Client: Which surface of the target does my nanobody cover? The target is the quinol monooxygenase YgiN from Actinomycetes, and I number both chains sequentially along the sequences below.
Target: MHVLAEVRIGDLEQFLDVFADEGLGVRKGHGCRGTQVFTPADEDGRVVVLLDFPDHAAFEAFRTDPDAPPVMRRGGAQGPPTFTVLERVGVFPH
Starting nanobody: QVQLQESGGGLEQPGGSLRLSCATSGVTLSDYLMGWYRQAPGKQRELVATFWSVDVPFYADFVEGRFTISRDNAKNTVYLQMNGLRPEDTAVYYCHAKDDSLRSLVPPEYWGQGTQVTVSS

Predicted complex (target, then binder):
Amino acid sequence: MHVLAEVRIGDLEQFLDVFADEGLGVRKGHGCRGTQVFTPADEDGRVVVLLDFPDHAAFEAFRTDPDAPPVMRRGGAQGPPTFTVLERVGVFPH
Amino acid sequence: QVQLQESGGGLEQPGGSLRLSCATSGVTLSDYLMGWYRQAPGKQRELVATFWSVDVPFYADFVEGRFTISRDNAKNTVYLQMNGLRPEDTAVYYCHAKDDSLRSLVPPEYWGQGTQVTVSS
Repeated sequence: MHVLAEVRIGDLEQFLDVFADEGLGVRKGHGCRGTQVFTPADEDGRVVVLLDFPDHAAFEAFRTDPDAPPVMRRGGAQGPPTFTVLERVGVFPH
Repeated sequence: QVQLQESGGGLEQPGGSLRLSCATSGVTLSDYLMGWYRQAPGKQRELVATFWSVDVPFYADFVEGRFTISRDNAKNTVYLQMNGLRPEDTAVYYCHAKDDSLRSLVPPEYWGQGTQVTVSS
């Protein structure tokens, strides 16, 4: 199950340091299987994260975890992420 | 049809308290992430407090434990309790709602008209 997260941040290096350490602990504790982090090509104050969770229940437990906001704040988050649940509607190998 | 109306602003002394209210209509509060933003003259609008999820609050660093966001679902109302007010808290405070259906890449957002908070220096 894939989820797209978007969040405003103050500093990319600070975000990535926390994301890779404390943030990993929170995500892994809820069964997150992997992540990819992007920035918009022309913007440094926003990150887009693609998250991989085993199911809706694991993601909901992560989204409602009261331990996540303090970690995000230490990573320079300027507000909560916006989450969008993605469904695969096609695969086009070529 | 989503409508947000702020109230409770006014003039206060440093160290004083105010309670802002946001009356909502056209929403079910559990379907939206509710929050408070502020804009001081000459500055960008900035987050004050919001819900991370239905029951988990998130506060900006400058709040420093002085403000509390809460809600009353029976009254369709969100509150911001502001204690220990400082002159730098002077701003227009806006209620904000963001669709939390998790179904849109660009979730709809809604804003109130704002309520003025002024803290004397």

Consultant: It covers a patch built from one helical stretch, the edge of a strand and the loops between them. The target's Arg63 and Arg73 supply positive charge, Pro69, Pro80 and Pro81 a firm nonpolar surface, and Thr82 to Val85 a strand edge. On the binder, CDR2 lies over the prolines and arginines, with Trp52 at its centre, while CDR3 runs along the strand. Asp100 forms a salt bridge with the target's Arg63, and Lys98 hydrogen-bonds to its Thr82. All of this is computed: structures and outcomes alike come from modelling and interface scoring, not from experiment.

Client: I only have budget for variants that improve binding. Does L102N, in CDR3, qualify?

Consultant: It doesn't; predicted binding goes down, and the starting design remains the incumbent. Leu102 packs on the target's Arg63, Phe83 and Val85 and pairs backbone to backbone with Val85. The model can't place Asn102 reliably, so its contacts are unreadable. A likely reason is that a polar amide suits the nonpolar Phe83 and Val85 less well than leucine does.

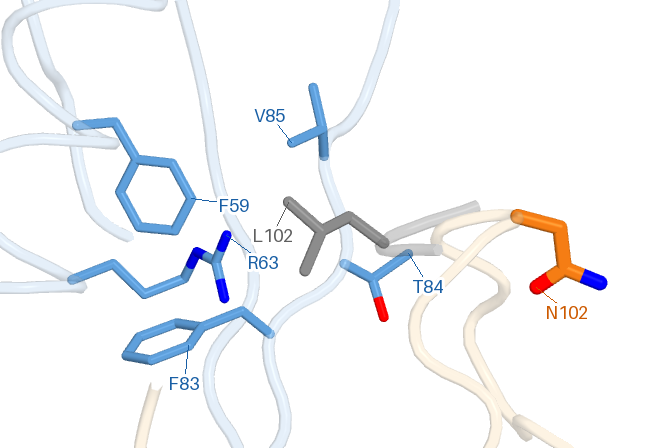
Close-up of L102N laid onto the earlier design's pose, with the old side chain in gray, the new one in orange and the target's Phe59, Arg63, Phe83, Thr84 and Val85 in blue. Each close-up shows one of several predicted models, with close polar atoms joined by dashes; the text counts only contacts that most of the models share.

Client: Would F51L with P57E, both in CDR2, likely compromise the hold of the binder on the target?

Consultant: Yes, the predicted hold is weaker, so the incumbent stays. Neither position does much beforehand: Phe51 grazes the target's Pro80 and Pro57 grazes Pro69. Leu51 loses its touch, while Glu57 keeps its slight one. Elsewhere, Leu102 comes off the target's Arg63 and Lys98 packs on Thr82. These small shifts don't really explain the drop.

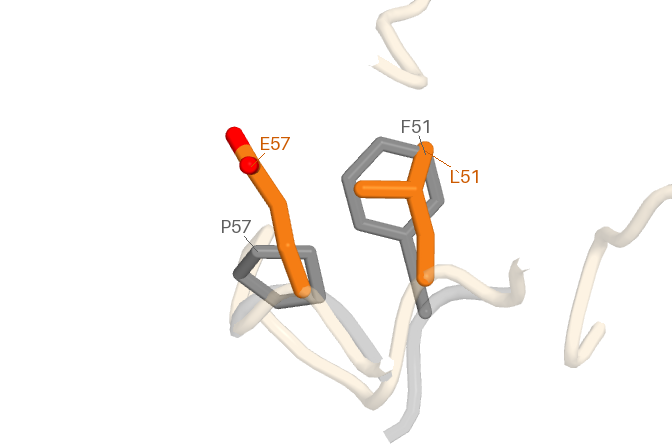
Close-up of F51L and P57E, where no target residue is close enough to be drawn.

Client: Does combining S53R and F58L in CDR2 with D100K in CDR3 reduce the binder's affinity for the target?

Consultant: No, predicted affinity seems steady, which isn't enough to replace the incumbent. Arg53 still packs on the target's Thr64 and adds a hydrogen bond to its backbone. Leu58 keeps Pro69 and Arg73 but loses Gly79, and Lys100 gives up the salt bridge with Arg63. The pose also shifts: Val56 leaves Pro66 and Pro69, while Lys98 swaps Thr82 for a salt bridge with the target's Glu6. That new charge pairing may offset some of the losses.

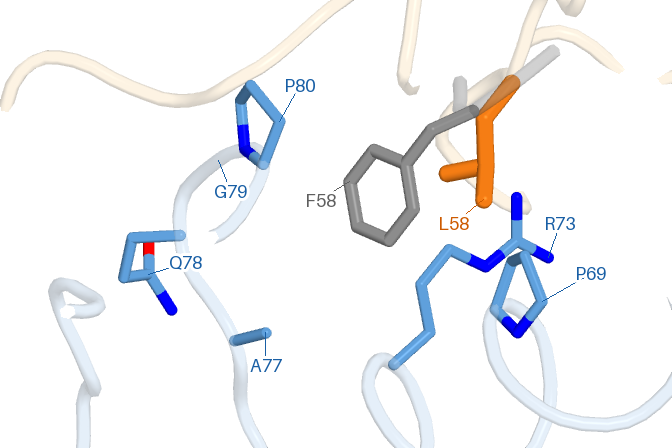
Close-up of F58L with the target's Pro69, Arg73, Ala77, Gln78, Gly79 and Pro80.

Client: Does V54P, in CDR2, impair binding of this binder to the target?

Consultant: No, it improves predicted binding, and this variant becomes the incumbent. Val54 has no steady contact with the target, and Pro54 only brushes Arg63. Leu102 even loses its packing on that arginine. The contacts therefore don't account for the gain, though with a single change it can be credited to position 54.

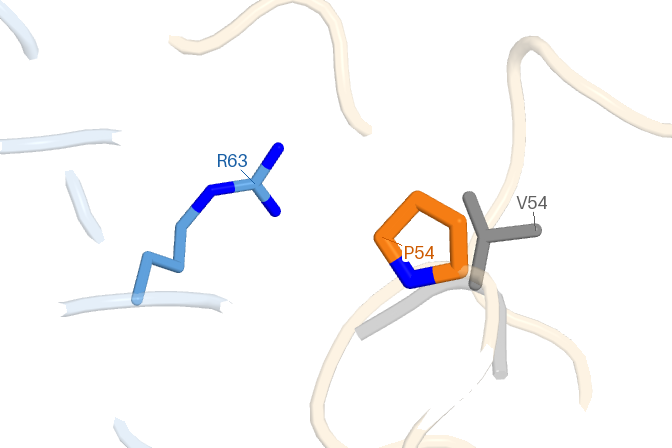
Close-up of V54P with the target's Arg63.

Client: On that new incumbent, does W52Y in CDR2 plus D100W in CDR3 qualify as an improvement?

Consultant: It doesn't; predicted binding falls sharply, and the incumbent stands. Tyr52 keeps the target's Pro69, Met72, Pro80 and Pro81 but loses Gly79. Trp100 replaces the salt bridge with packing on Arg63 and a hydrogen bond from its own backbone. Leu102 loses its backbone pairing with Val85. Tyrosine's smaller ring may fill the proline surface less well, but the two changes can't be separated.

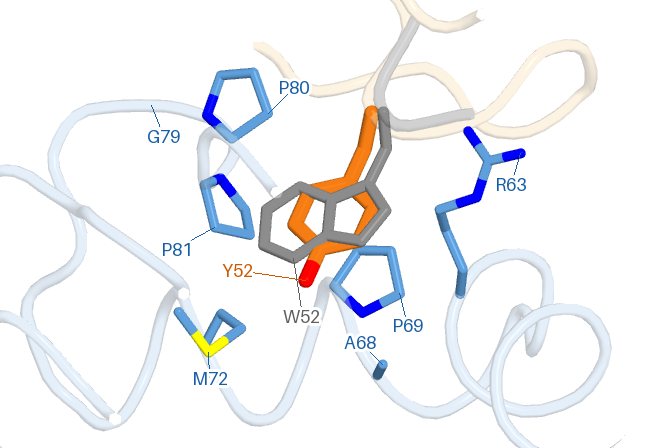
Close-up of W52Y with the target's Arg63, Ala68, Pro69, Met72, Gly79, Pro80 and Pro81.

Client: Would F51L, V56S and Y59L, all in CDR2, likely compromise the hold?

Consultant: Yes, severely, according to the prediction, so the incumbent is kept. Val56 packs on the target's Thr64, Pro66 and Pro69, Tyr59 makes a backbone hydrogen bond to Arg73, and Phe51 merely skims Pro80. No trustworthy placement emerges for the variant. Serine is smaller and more polar than valine, which may cost packing against the prolines, but the blame can't be divided among three changes.

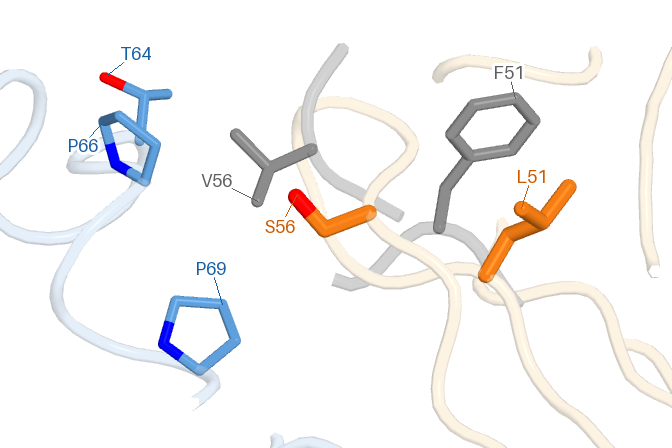
Close-up of F51L and V56S with the target's Thr64, Pro66 and Pro69.

Client: Does S53A in CDR2 with S104F in CDR3 reduce the binder's affinity for the target?

Consultant: No, predicted affinity seems to increase, and the pair becomes the incumbent. Ser53 hydrogen-bonds to the backbone of the target's Arg63; Ala53 loses that bond but still packs on Arg63 and Thr64. Phe104 keeps the backbone hydrogen bond to Thr84 that Ser104 makes. Leu102 regains its packing on Arg63, adding nonpolar contact that may help. Which change matters more is unknown.

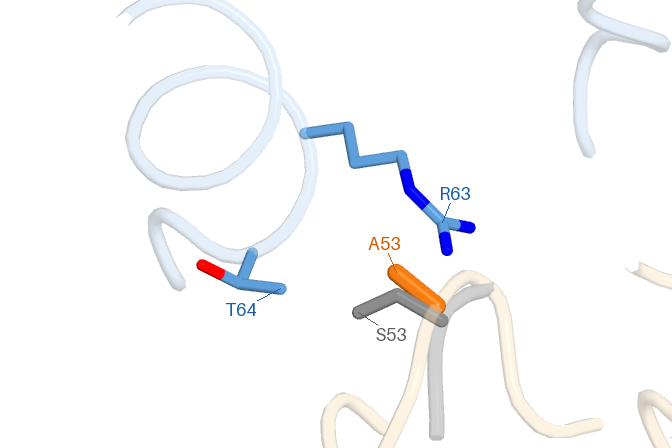
Close-up of S53A with the target's Arg63 and Thr64.

Client: Does adding P57V and F58Y in CDR2 and V106T in CDR3 impair binding?

Consultant: No, binding is predicted to improve again, and this variant is the new incumbent. Positions 57 and 106 have no steady contact before or after. Phe58 packs on the target's Arg73 and Gly79; Tyr58 packs on Pro69, Pro70 and Arg73. Leu47 and Trp52 also reach Arg73, and Lys98 gains a hydrogen bond to the backbone of Pro80, while Asp61 loses its salt bridge with Arg73. The wider aromatic packing may contribute, though the three changes arrive together.

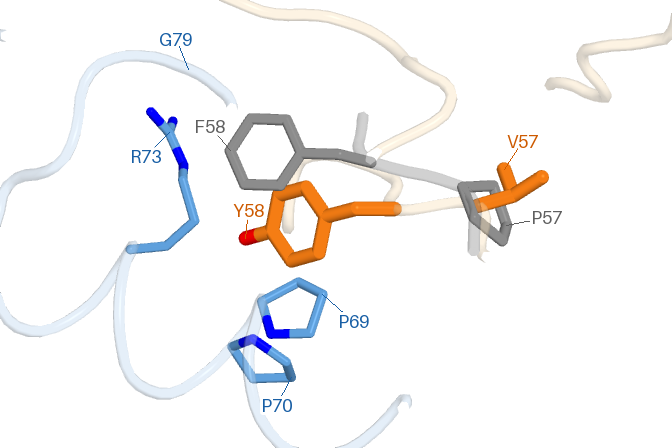
Close-up of P57V and F58Y with the target's Pro69, Pro70, Arg73 and Gly79.

Client: Does Y58F with L102G and F104R qualify for my budget?

Consultant: It doesn't; predicted binding is flat, so the incumbent stays. Phe58 packs on the same target residues as Tyr58: Pro69, Pro70 and Arg73. Gly102 only grazes Phe83 and Thr84, and Arg104 loses the backbone hydrogen bond to Thr84. Ala53 and Thr50 also lose their packing. Against that, Lys98 forms a salt bridge with the target's Glu6, a pairing of opposite charges that may compensate.

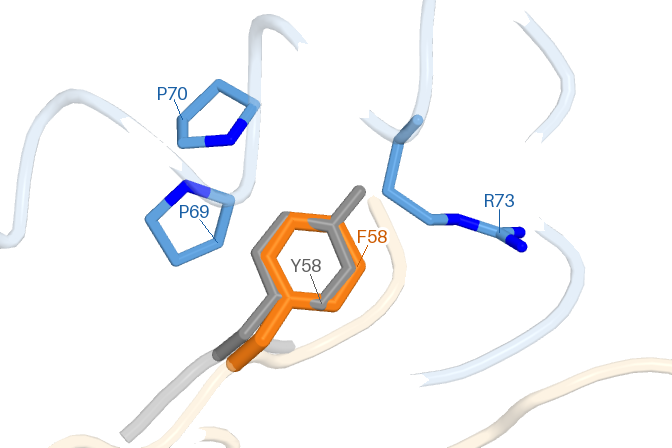
Close-up of Y58F with the target's Pro69, Pro70 and Arg73.

Client: Would P54L in CDR2, with L102Y and E109Q in CDR3, likely compromise the hold?

Consultant: Yes, the predicted loss is large, and the incumbent stays. Tyr102 actually gains contacts: it packs on the target's His56 and Phe59 as well as Leu102's old partners, and hydrogen-bonds to Glu60 and Arg63. But Leu54 loses Pro54's packing on Arg63, and Leu47 and Trp52 come off Arg73. Position 109 touches nothing steadily. The bulkier Tyr102 may disturb its surroundings, though this combination can't show that.

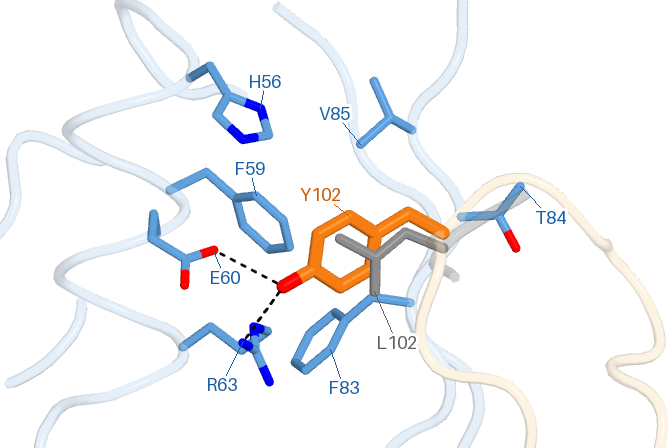
Close-up of L102Y with the target's His56, Phe59, Glu60, Arg63, Phe83, Thr84 and Val85.

Client: Does Y58R in CDR2 with L102R in CDR3 reduce affinity?

Consultant: Yes, predicted affinity seems to drop a long way, so the incumbent remains. Arg58 keeps the target's Pro69 and Arg73 but loses Pro70, and its charge sits near that of Arg73. Arg102 forms a salt bridge with Glu60 yet sits close to Arg63, giving up Leu102's nonpolar packing and backbone pairing. Repulsion between like charges is a plausible cause, shared between the two changes.

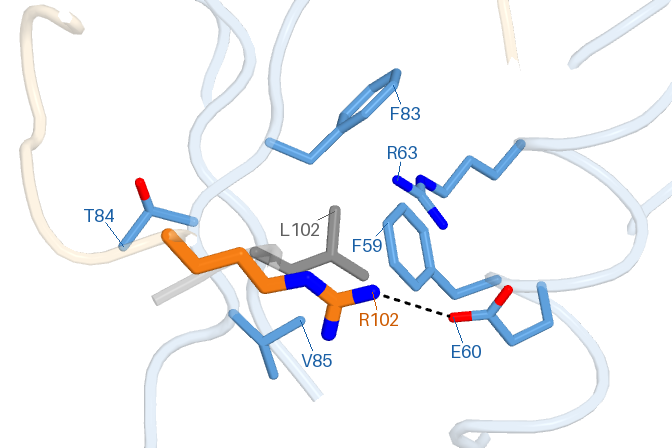
Close-up of L102R with the target's Phe59, Glu60, Arg63, Phe83, Thr84 and Val85.

Client: Does P54Y in CDR2, with R103N and L105Y in CDR3, impair binding?

Consultant: Yes, binding is predicted to be badly impaired, and the incumbent holds. Tyr54 loses Pro54's contact with the target's Arg63. Asn103 grazes Thr84 just as Arg103 does. Leu105 packs on Thr84, whereas Tyr105 makes only glancing contact with Leu4, Glu6 and Thr84. Ala53 and Leu102 also leave Arg63. The larger tyrosines may fit poorly, but their effects can't be told apart.

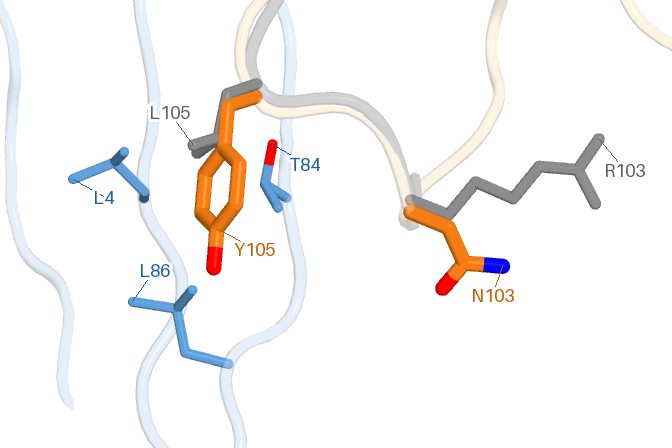
Close-up of R103N and L105Y with the target's Leu4, Thr84 and Leu86.

Client: Does L33A in CDR1, with A53L in CDR2 and L102G in CDR3, qualify?

Consultant: It doesn't; predicted binding goes down, and the incumbent is unchanged. Ala33 loses Leu33's packing on the target's Pro80. Leu53 trades Arg63 for Pro66 and Pro69, keeping Thr64. Gly102 loses the backbone pairing with Val85 and only skims His56, Glu60 and Arg63. The pose shifts too. Lost nonpolar surface at positions 33 and 102 may be part of the reason.

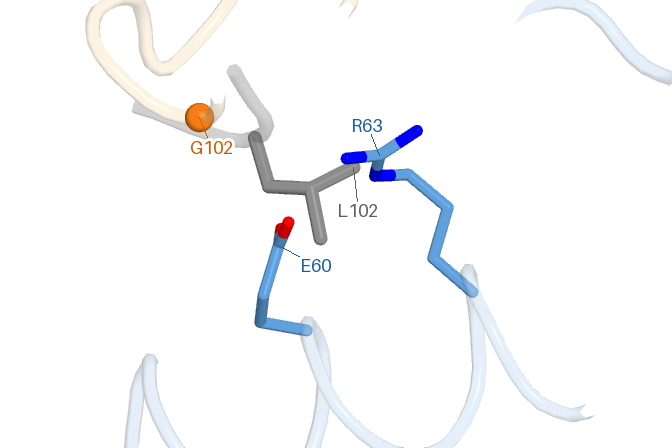
Close-up of L102G with the target's Glu60 and Arg63, the old binder laid onto the new pose.

Client: Would L102Y on its own likely compromise the hold?

Consultant: Yes, the predicted hold weakens, so Leu102 stays in the incumbent. Tyr102 again adds contacts, packing on the target's Phe59 and Glu60 and hydrogen-bonding to Glu60 and Arg63, and it keeps the backbone pairing with Val85. Meanwhile Pro54 comes off Arg63 and Tyr58 comes off Pro70. The extra bulk may displace these neighbours. Here the loss belongs to position 102 alone, and more contacts don't mean a better prediction.

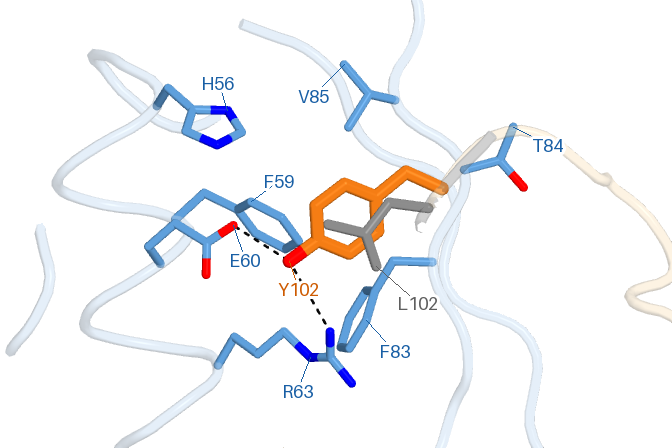
Close-up of L102Y alone with the target's His56, Phe59, Glu60, Arg63, Phe83, Thr84 and Val85.

Client: Does K98S, in CDR3, reduce affinity?

Consultant: Yes, predicted affinity seems to fall heavily, and the incumbent keeps its lysine. Lys98 hydrogen-bonds to the target's Thr82 and to the backbone of Pro80; Ser98 just grazes Thr82. Tyr58 also loses Pro70, and Leu102 loses Arg63. Serine is probably too short to replace lysine's reach, and as the only change it carries the whole effect.

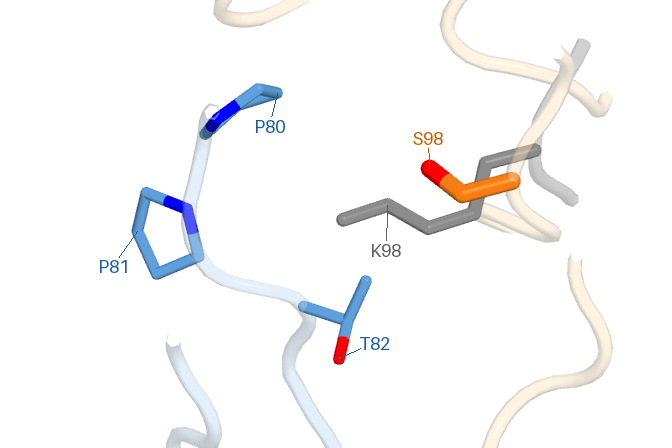
Close-up of K98S with the target's Pro80, Pro81 and Thr82.

Client: Does Y58M alone impair binding?

Consultant: Yes, binding is predicted to be impaired, so Tyr58 stays in the incumbent. Met58 keeps the target's Pro69 and Arg73 but loses Pro70, and Leu47 and Trp52 come off Arg73. Asp61 regains its salt bridge with Arg73, without rescuing the prediction. Methionine is nonpolar but lacks an aromatic ring, which may be what this spot misses.

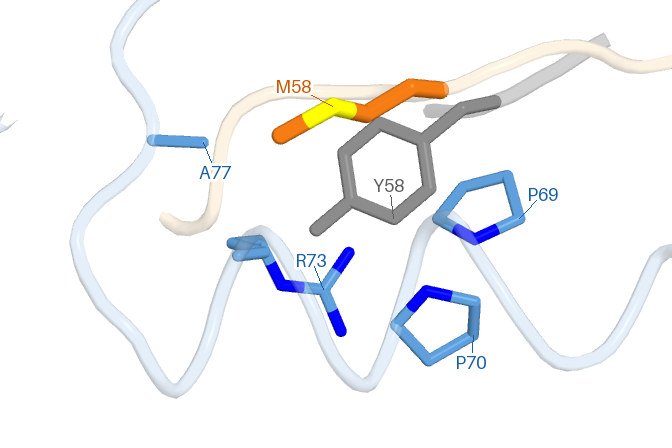
Close-up of Y58M with the target's Pro69, Pro70, Arg73 and Ala77.

Client: Does Y58R in CDR2 with D100R and R103S in CDR3 qualify?

Consultant: It doesn't; predicted binding drops steeply, and the incumbent stays. The model offers no dependable pose, so only the old contacts can be read: Tyr58 on the target's Pro69, Pro70 and Arg73, Asp100 in its salt bridge with Arg63, and Arg103 skimming Thr84. Adding positive charge near two target arginines is a likely problem, though the three changes remain entangled.

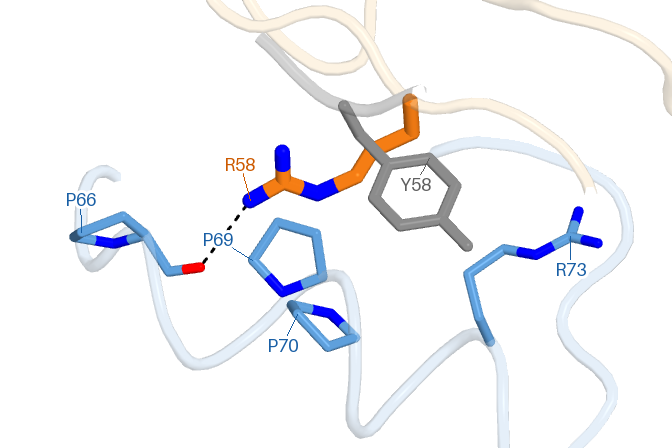
Close-up of Y58R with the target's Pro66, Pro69, Pro70 and Arg73.

Client: Would Y58N in CDR2 with F104E in CDR3 likely compromise the hold?

Consultant: Yes, by a large margin in the prediction, and the incumbent is retained. Again the variant can't be placed with confidence. At stake are Tyr58's packing on the target's Pro69, Pro70 and Arg73, and Phe104's backbone hydrogen bond to Thr84. Asparagine is small, polar and not aromatic, so it probably covers the prolines poorly; the share due to Glu104 is unknown.

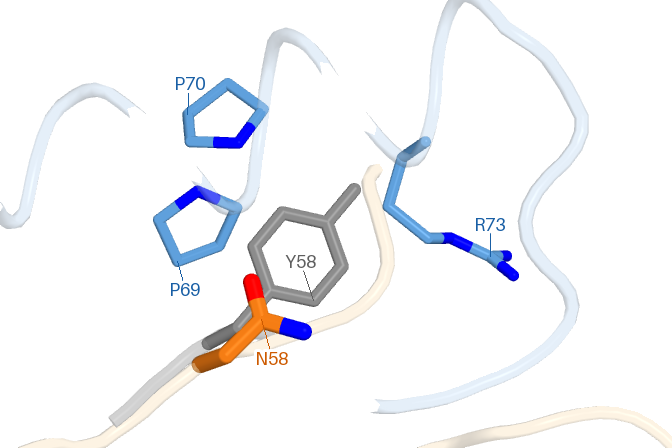
Close-up of Y58N laid onto the earlier design's pose, with the target's Pro69, Pro70 and Arg73.

Client: Does D100W with L102W and L105Y, all in CDR3, reduce affinity?

Consultant: Yes, predicted affinity seems to fall far, so the incumbent stands. The binder adopts a different pose. Trp100 loses the salt bridge with the target's Arg63 and packs on Arg73 and Pro80. Trp102 spreads over residues including Phe62, Met72 and Phe83, and Tyr105 takes up contacts with Glu60 and Val85, among others. Three large aromatics may be too bulky for the original arrangement, though none can be singled out.

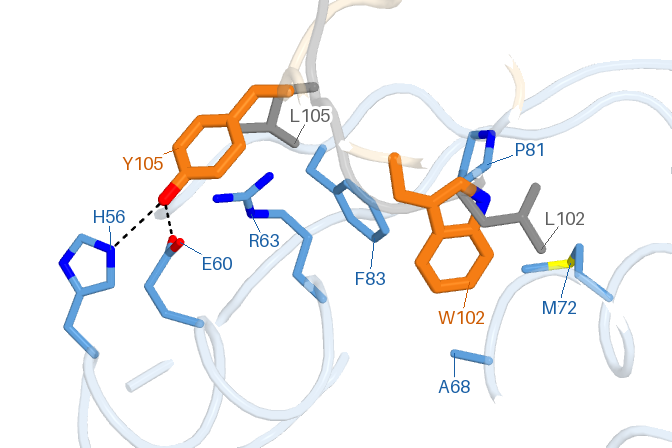
Close-up of L102W and L105Y with the target's His56, Glu60, Arg63, Ala68, Met72, Pro81 and Phe83, the old binder laid onto the new pose.

Client: Which design finishes best?

Consultant: The one carrying S53A, V54P, P57V, F58Y, S104F and V106T. It is predicted to bind far better than the starting design, with moderate confidence in the modelled interface.
Final nanobody: QVQLQESGGGLEQPGGSLRLSCATSGVTLSDYLMGWYRQAPGKQRELVATFWAPDVVYYADFVEGRFTISRDNAKNTVYLQMNGLRPEDTAVYYCHAKDDSLRFLTPPEYWGQGTQVTVSS

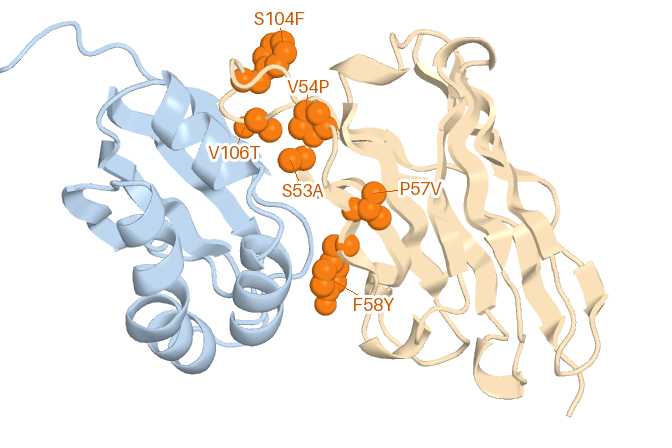
The whole final complex, target in pale blue and binder in pale orange, with the side chains that differ from the start shown as orange spheres.

Client: So what does this target want from a binder?

Consultant: The predictions favor a nonpolar, partly aromatic CDR2 over the target's prolines, and a CDR3 that pairs with its strand edge. The clearest lessons come from single changes. Position 98 wants lysine, long enough to reach the target's Thr82 and Pro80. Position 102 favors leucine over asparagine or tyrosine, although glycine there comes out level in one combination. Position 58 favors tyrosine over methionine; phenylalanine also looks tolerable, while arginine and asparagine appear only in combinations that do much worse. Position 54 favors proline over valine, for reasons the contacts don't reveal.

The rest is less certain. Trp52 covers the proline surface and is best kept, though its only replacement is tested alongside another change. Small alanine works at position 53, and a nonpolar residue seems to suit position 56. Asp100 suits the target's Arg63, yet lysine there appears in a variant that holds level, so the salt bridge may not be indispensable. Avoid adding positive charge beside Arg63 and Arg73 without a compensating contact, and be wary of bulky aromatics along CDR3: they can gain contacts and still be predicted to bind worse.